# Side-chain replacements in a minibinder for a YdhG-like protein

The target is a YdhG-like domain-containing protein from Actinomycetes.

Target sequence: MSEPETTPDTTPDTTTDTTPDAEAPGAPTTVDAYVHGFPDGPRQVLEQVHAALRRAVPGGEEKIRYGMPAIMFADRYGIHFAGWKKHVGLYPVGELDPDLEAEIAPHRAAKDTVQFFYKDPVPYDLIERVARALAARHRA

Starting binder sequence: QSEEEDEEKKEMLAFIDEFLNIFQEEDGFEDKRSQAEKFRQALLSGKNPKRIEKEFEAFMTELMKFFGLDPDQ

Folding the sequences together gives this model.
């Protein structure tokens, strides 16, 4: 329909020249490998976030995108998460129905940026419901 | 115009905002903060995200190296 012409001319082959051998053999190429690279505390949170997203988008393609885990709703639509020093981020979380927005609003750090801090209880069921709602919007 | 362009802008802004928040807590990222702010202003001023996509991917790849294989402290 639209012709963004983003044709994977950004094809990875050019990046292989830039990161030959990815000297860092631990550069994760799967979501599981990414998550397992974290220390136990953050890792357990990331595992639960990953599980919640899998429940929300059964069968969604999982890959590393922009250097972080992504679960795809469709060819170019998906949700990403990443572990940071003190929190897990979830991106992008756009507009939600009012009731769900009221639950997620305390966790927004910016318009489409949501954060969950390791020191607090992380609401995995809320994360699942948010991801499911976001994925459902791409069917309509 | 496509919903893909709107979604791509949303993704980029969300990543940018995350990094800007992180950079406020971390010394030594002033150049990267400035670059992130430039991407942010370009997107908010209406630049097509497809036109900056390659530069943004390179920027993200560089940033994620700081937090990639050993994101702990």
């Amino acid at each position: 329909m639209s012709e963004p012409e983003t044709t994977p001319d950004t094809t990875p082959d050019t990046t292989t020249d830039t990161t030959p051998d990815a000297e860092a053999p631990g550069a994760p190429t799967t979501v599981d490998a990414y998550v397992h690279g974290f220390p136990d505390g953050p890792r357990q949170v990331l595992e639960q976030v990953h599980a919640a997203l899998r429940r929300a988008v059964p069968g969604g393609e999982e890959k590393i995108r922009y250097g972080m885990p992504a679960i795809m709703f469709a060819d170019r639509y998906g949700i990403h998460f990443a572990g940071w020093k003190k929190h897990v981020g979830l991106y992008p979380v756009g507009e939600l129905d009012p009731d769900l927005e009221a639950e997620i609003a305390p966790h927004r750090a910016a318009k489409d940026t949501v954060q969950f801090f390791y020191k607090d209880p992380v609401p995995y069921d809320l994360i699942e419901r948010v991801a499911r709602a976001l994925a459902a919007r791409h069917r309509a | 115009q496509s919903e893909e362009e709107d979604e791509e802008k949303k993704e980029m802004l969300a990543f940018i905002d995350e990094f800007l928040n992180i950079f406020q807590e971390e010394d030594g990222f002033e150049d990267k903060r400035s670059q992130a702010e430039k991407f942010r202003q370009a997107l908010l001023s209406g630049k097509n995200p497809k036109r900056i996509e390659k530069e943004f991917e390179a920027f993200m790849t560089e940033l994620m190296k700081f937090f990639g294989l050993d994101p702990d402290q």

All structures and binding outcomes described here are computational predictions, and none comes from an experiment.

## The central face of binder helix 1

The first trial pairs Phe15Arg with Asp17Gly and is predicted to impair binding severely relative to the parent sequence, the best design so far. In the parent, binder Phe15 lies against target Tyr66, Met68, His80 and Tyr91, while binder Asp17 touches target Ala110. The variant cannot be placed reliably on the target. A charge may suit this largely hydrophobic patch poorly, and glycine may destabilize the helix, but the effects cannot be separated. Neither replacement is kept.

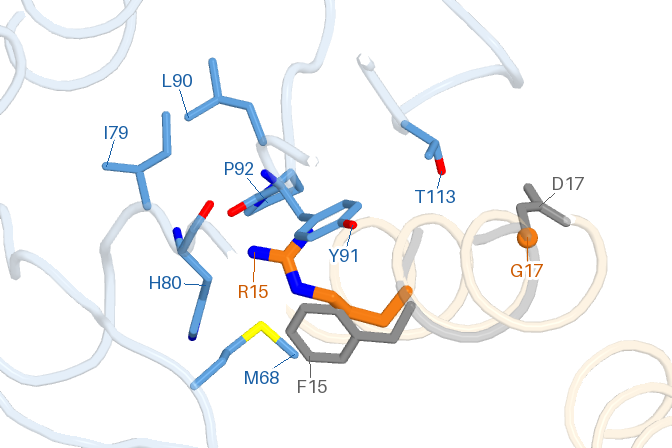
Phe15Arg and Asp17Gly, overlaid on the parent pose near target Met68, His80 and Tyr91, with old side chains in gray, new ones in orange and target residues in blue. Only one of the repeated predictions is pictured each time, with dashes for its possible hydrogen bonds; the text goes by what most predictions agree on, which may be fewer bonds.

Once Glu18Arg and Lys54Arg are made, the binder is predicted to grip the target far more loosely than the parent sequence does. Binder Glu18 hydrogen-bonds to target Trp84, His87, Tyr91 and Gln115, whereas binder Lys54, in helix 3, has no persistent contact. No dependable pose emerges, and the pair is dropped. Arginine's side chain cannot accept hydrogen bonds as glutamate does, which makes position 18 the likelier cause.

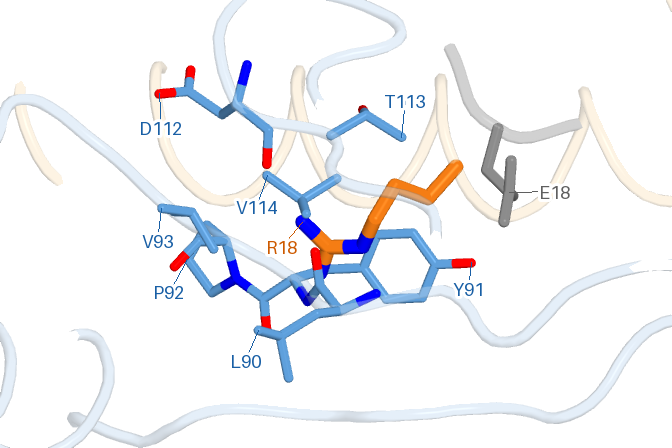
Glu18Arg, overlaid on the parent pose near target Tyr91, Asp112 and Thr113.

After Glu11Gln, the binder shows a large loss in predicted affinity. Binder Glu11 forms a salt bridge with target Arg65 and rests against His80 and Pro92. Glutamine instead hydrogen-bonds to target Arg65 and the backbone of Arg76 and Gly78. Binder Glu8 gains a salt bridge to target Arg76, while binder Ala14 loses its backbone hydrogen bond to target Thr113. Since glutamine is nearly the same size as glutamate, the missing charge probably explains the loss. Glu11 stays.

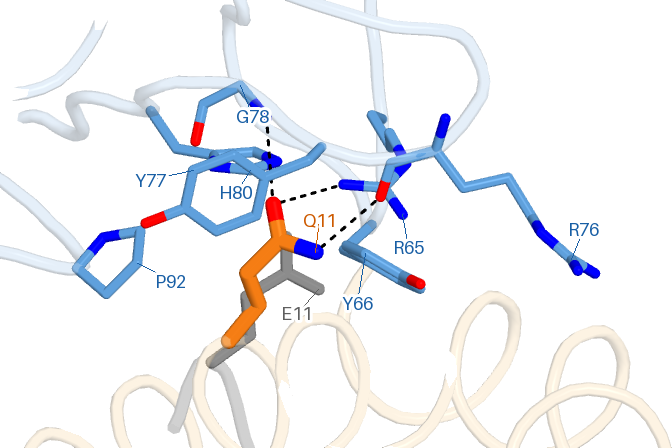
Glu11Gln beside target Arg65, Arg76, Gly78 and Pro92.

Glu18Ser is predicted to impair binding and is not kept. The short serine hydrogen-bonds to target Thr113 but gives up glutamate's bonds to Trp84, His87, Tyr91 and Gln115. The backbone bond from binder Ala14 to target Thr113 also disappears. A small neutral hydroxyl appears to be an inadequate substitute for the carboxylate.

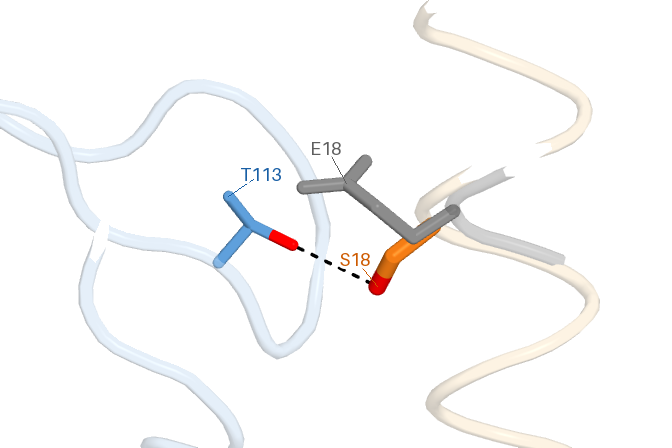
Glu18Ser beside target Thr113, with the parent overlaid on the new pose.

With Leu13His in place, the binder is expected to hold the target much more loosely than the parent sequence does. Neither side chain makes a lasting target contact at this helix 1 position, so the contacts do not explain the result. Leucine is retained.

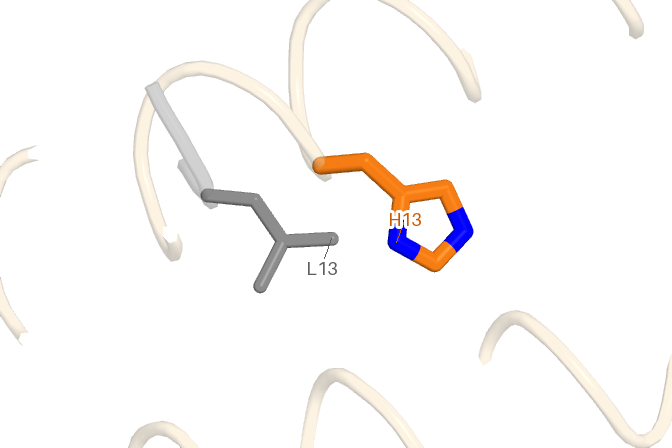
Leu13His, with no target residue near enough to be drawn.

After Lys10Tyr and Glu11Asp, predicted affinity falls steeply, and both are discarded. In the parent sequence, binder Lys10 lies against target Pro92 and Asp112, and binder Glu11 pairs with target Arg65. The variant has no reliable bound arrangement. Aspartate may be too short to preserve the salt bridge, and tyrosine removes a positive charge beside target Asp112. Either or both could be responsible.

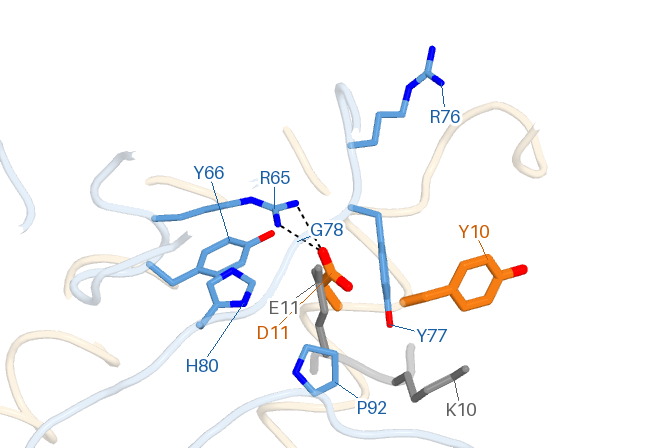
Lys10Tyr and Glu11Asp near target Arg65, Tyr77, His80 and Pro92.

Phe15His together with Glu53Ile is predicted to weaken binding greatly, so the parent sequence stands. The variant's pose is too uncertain to assign contacts. Histidine is smaller and more polar than phenylalanine and may fit poorly against target Tyr66, Met68, His80 and Tyr91. Binder Glu53 has no stable target contact, although an effect of its replacement cannot be excluded.

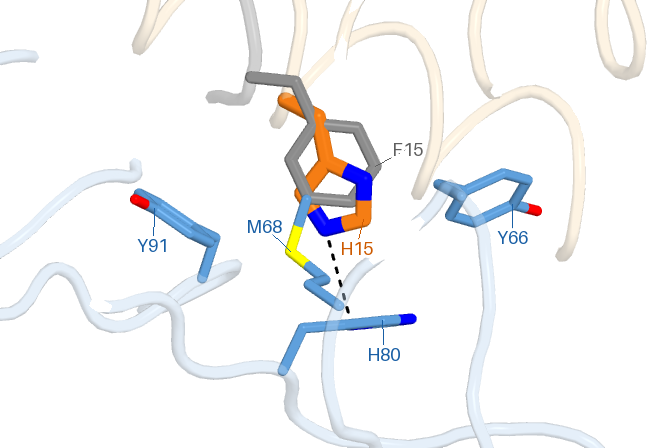
Phe15His among target Tyr66, Met68, His80 and Tyr91.

## Binder helix 3 and the flanks of the helix 1 face

Once Glu53Thr is made, the binder is predicted to grip about as tightly as the parent sequence, and the replacement is not adopted. Neither residue engages the target consistently. The charge here seems dispensable, which points toward Phe15His as the cause of the preceding loss, though threonine does not test what isoleucine would do.

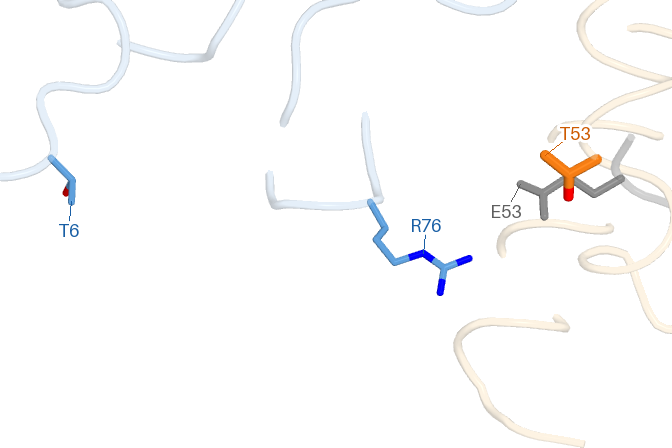
Glu53Thr with target Thr6 and Arg76.

After Lys10Arg, the binder shows a gain in predicted affinity over the parent sequence. Arginine preserves lysine's packing against target Pro92 and Asp112 and adds a salt bridge to Asp112. Both side chains are positive, so the advantage plausibly comes from arginine's longer reach and its flat guanidinium group, which pairs well with a carboxylate. Lys10Arg is carried forward.

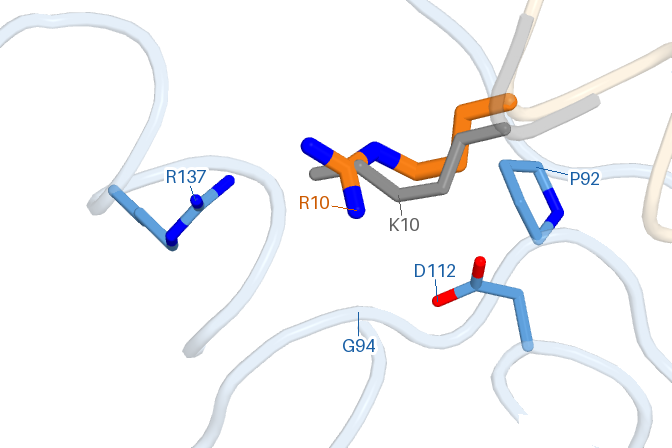
Lys10Arg beside target Pro92, Gly94, Asp112 and Arg137.

Ile22Glu leaves predicted binding essentially unchanged and is not kept. Binder Ile22, in helix 1, rests on target Trp84, whereas glutamate only grazes Trp84 and His87. Binder Phe19 also loses contact with that tryptophan, but binder Phe23 gains it. This exchange among hydrophobic neighbors may offset the loss of isoleucine.

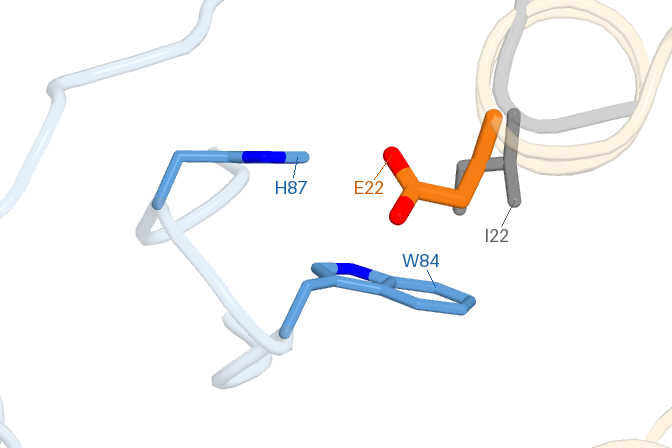
Ile22Glu beside target Trp84 and His87.

Once Gln1Pro and Glu7Phe are made, the binder is predicted to grip more tightly than the parent sequence does. Binder position 1 has no regular target contact before or after. Binder Glu7 touches target Tyr77, and phenylalanine extends that packing to Pro92, both plausible partners for an aromatic ring. Binder Glu4 also gains packing and a backbone hydrogen bond with target Tyr77, and binder Leu69 meets target Tyr34. The contacts point to Phe7, but this trial does not isolate it. Both replacements are carried forward.

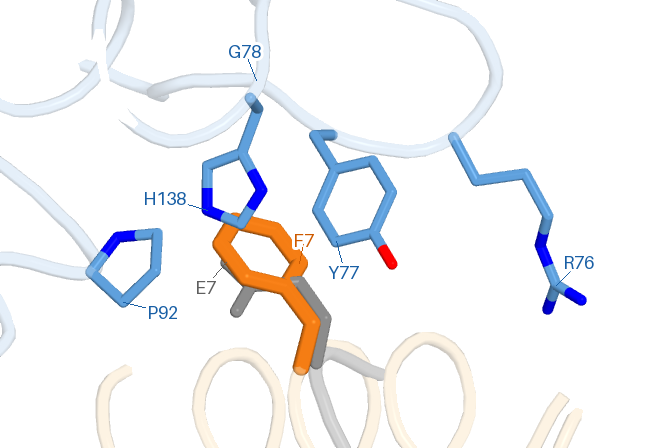
Glu7Phe near target Tyr77, Pro92 and His138.

## The binder's C-terminal loop and interface helices

After Asp72Asn, predicted affinity is on a par with that of the parent sequence, which remains in place. Neither the acid nor the amide at this loop position makes a sustained target contact. Binder Leu69 loses its packing against target Tyr34, suggesting that this contact contributes little.

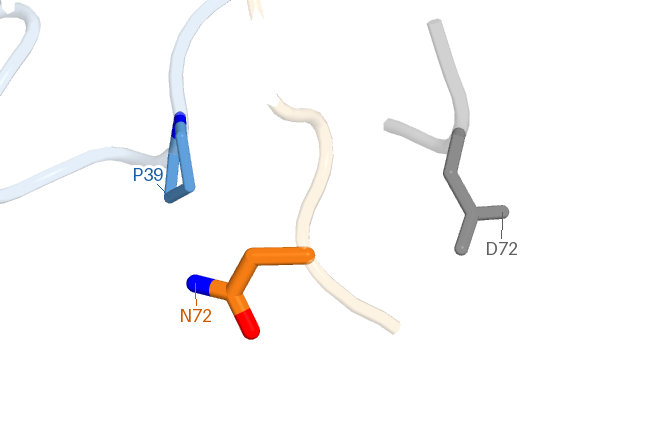
Asp72Asn near target Pro39, with the parent overlaid on the new pose.

Glu18Asp has little effect on predicted binding, although the pose shifts. In the parent sequence, binder Glu18 hydrogen-bonds to target His87, Tyr91 and Gln115. The shorter aspartate bonds instead to the backbone of target Lys111, Asp112 and Thr113 and to the Thr113 side chain, despite the nearby negative charge of Asp112. Binder Glu8 and Glu11 gain contacts, while Glu4, Phe7 and Arg10 lose some. Taken with the serine result, this suggests that a carboxylate is useful here and can find alternative partners. Glu18 is retained.

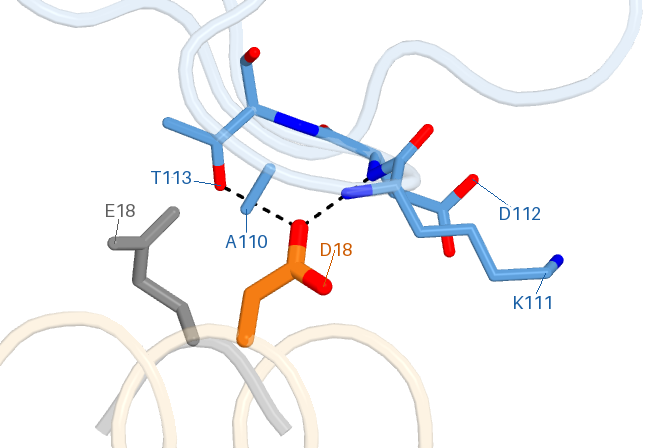
Glu18Asp beside target Ala110, Lys111, Asp112 and Thr113, with the parent overlaid on the new pose.

With Phe56Tyr and Gln73Glu, the binder is expected to hold the target far more loosely, and neither is kept. Binder position 56, in helix 3, lies against target Tyr66 with either ring. The binder's terminal residue moves from brushing target Gly37 to resting against Lys85. Some contacts form elsewhere, but binder Ala14, Asp17 and Glu18 lose packing with target Pro92, Ala110 and Thr113, respectively. The loss may reflect a less favorable seating of helix 1, but it cannot be assigned to either replacement.

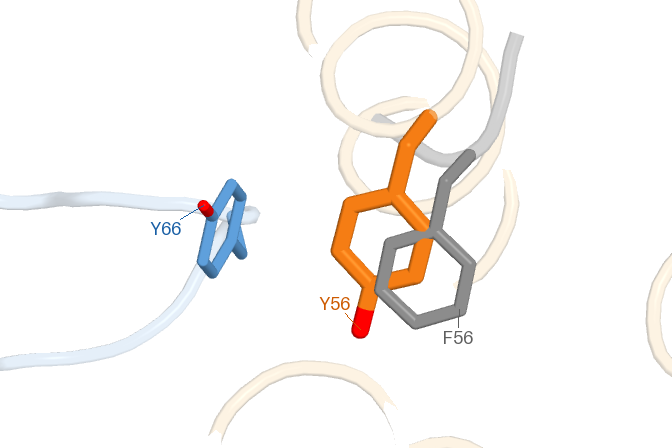
Phe56Tyr beside target Tyr66.

After Glu4Pro and Gly68Ile, the binder shows a loss in predicted affinity, and the pair is dropped. Binder Glu4, though close to the like charge of target Asp75, lies against Arg76 and Tyr77 and makes a backbone hydrogen bond to Tyr77. Proline keeps none of these contacts. In the binder's loop, Gly68 skims target Phe38 and Gly83, whereas isoleucine meets target Pro28 and Tyr34, and binder Leu69 leaves Tyr34. The lost helix contacts, reduced loop flexibility or both could account for the outcome.

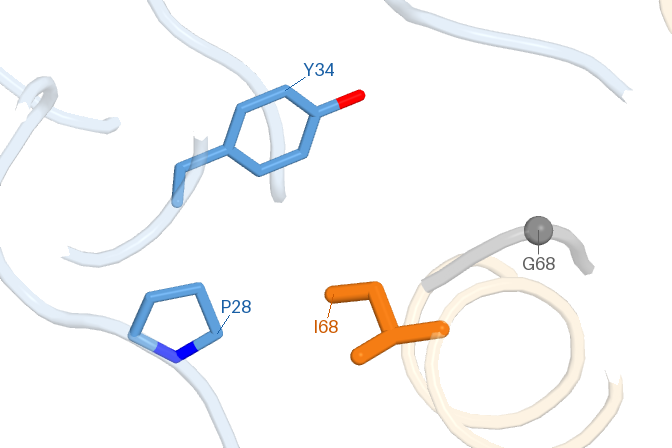
Gly68Ile beside target Pro28 and Tyr34, with the parent overlaid on the new pose.

## Binder helix 1 opposite target Tyr66 and Tyr77

Glu3Arg combined with Glu8Asp does not appreciably move predicted binding, and the parent sequence is retained. Binder position 3 stays peripheral: glutamate grazes target Tyr77, and arginine adds only glancing contact with Arg137 and Ala140. At binder position 8, aspartate preserves the salt bridge to target Arg76, which apparently accommodates either length of acid.

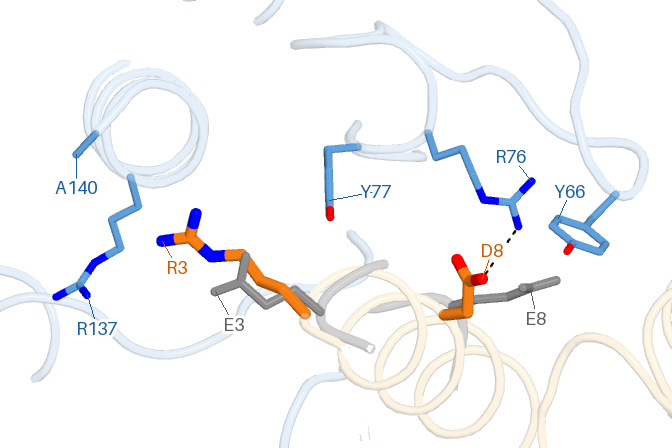
Glu3Arg and Glu8Asp near target Arg76, Tyr77, Arg137 and Ala140.

Once Phe15Ile and Asp72Asn are made, the predicted grip is about as tight as that of the parent sequence, and neither is adopted. Isoleucine keeps the packing against target Tyr66, Met68 and Tyr91 but loses His80, while binder Glu11 and Glu57 gain contacts with target Tyr66. Binder Asn72, which had little effect alone, only brushes target Lys85. Alongside the arginine and histidine variants, this suggests that position 15 depends more on hydrophobic bulk than on an aromatic ring.

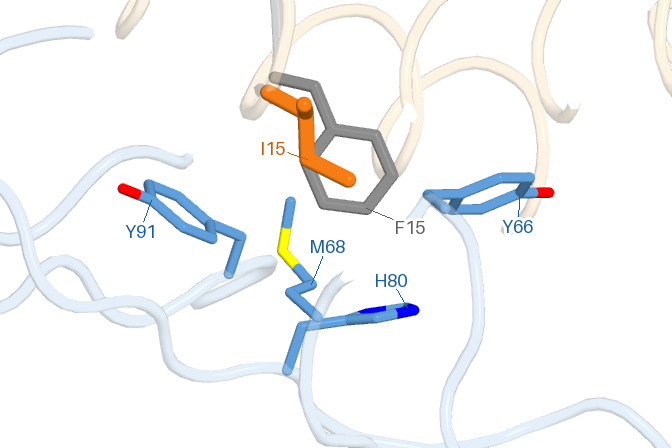
Phe15Ile among target Tyr66, Met68, His80 and Tyr91.

After Phe7Leu, predicted affinity is lower than that of the parent sequence, so phenylalanine stays. Leucine still touches target Tyr77 but, like the earlier glutamate, misses Pro92. This single replacement supports a role for binder Phe7 in the earlier gain and suggests that hydrophobicity is not enough without the reach to span both target residues.

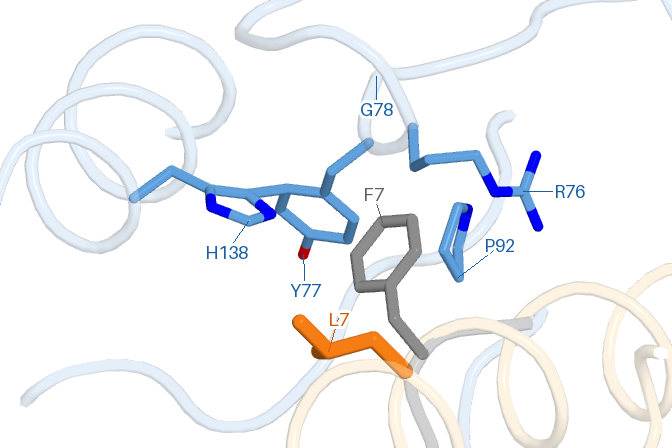
Phe7Leu near target Tyr77, Pro92 and His138.

## The interface as a whole

The best design carries Gln1Pro, Glu7Phe and Lys10Arg and is predicted to bind far better than the starting binder, with a confidently modelled interface.

Final binder sequence: PSEEEDFEKREMLAFIDEFLNIFQEEDGFEDKRSQAEKFRQALLSGKNPKRIEKEFEAFMTELMKFFGLDPDQ

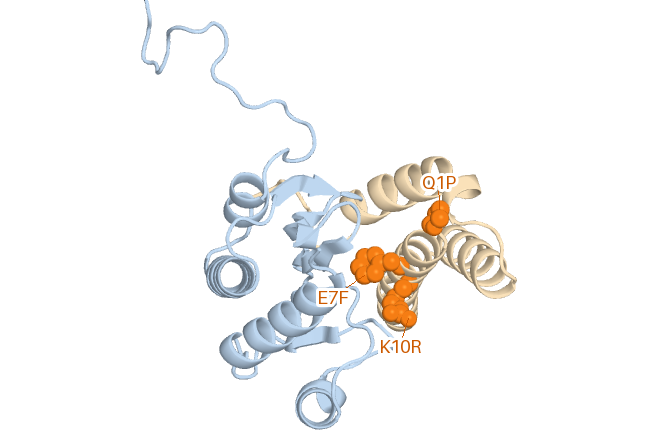
The final complex, with the target in pale blue, the binder in pale orange and the side chains introduced by Gln1Pro, Glu7Phe and Lys10Arg as orange spheres.

The predictions favor a binder whose first helix combines hydrophobic packing with well-placed charges. Position 7 does best with phenylalanine spanning target Tyr77 and Pro92, while position 15 accepts phenylalanine or isoleucine against target Tyr66, Met68 and Tyr91. The preferred charges are arginine at position 10 for target Asp112, glutamate at position 11 for target Arg65, and an acid at position 18, where glutamate reaches target His87, Tyr91 and Gln115. Either acid serves at position 8, opposite target Arg76. Binder helix 3 adds packing through Phe56 and Met60 on target Tyr66 and Met64 on target Met68 and Trp84, though no trial isolates these contributions.

The predictions disfavor Glu11Gln and Glu18Ser, which remove interface carboxylates, and Leu13His, even though it makes no lasting target contact. Evidence from paired replacements also argues, less firmly, against polar or charged residues at binder position 15, arginine at position 18, and the combinations Lys10Tyr with Glu11Asp, Phe56Tyr with Gln73Glu, and Glu4Pro with Gly68Ile.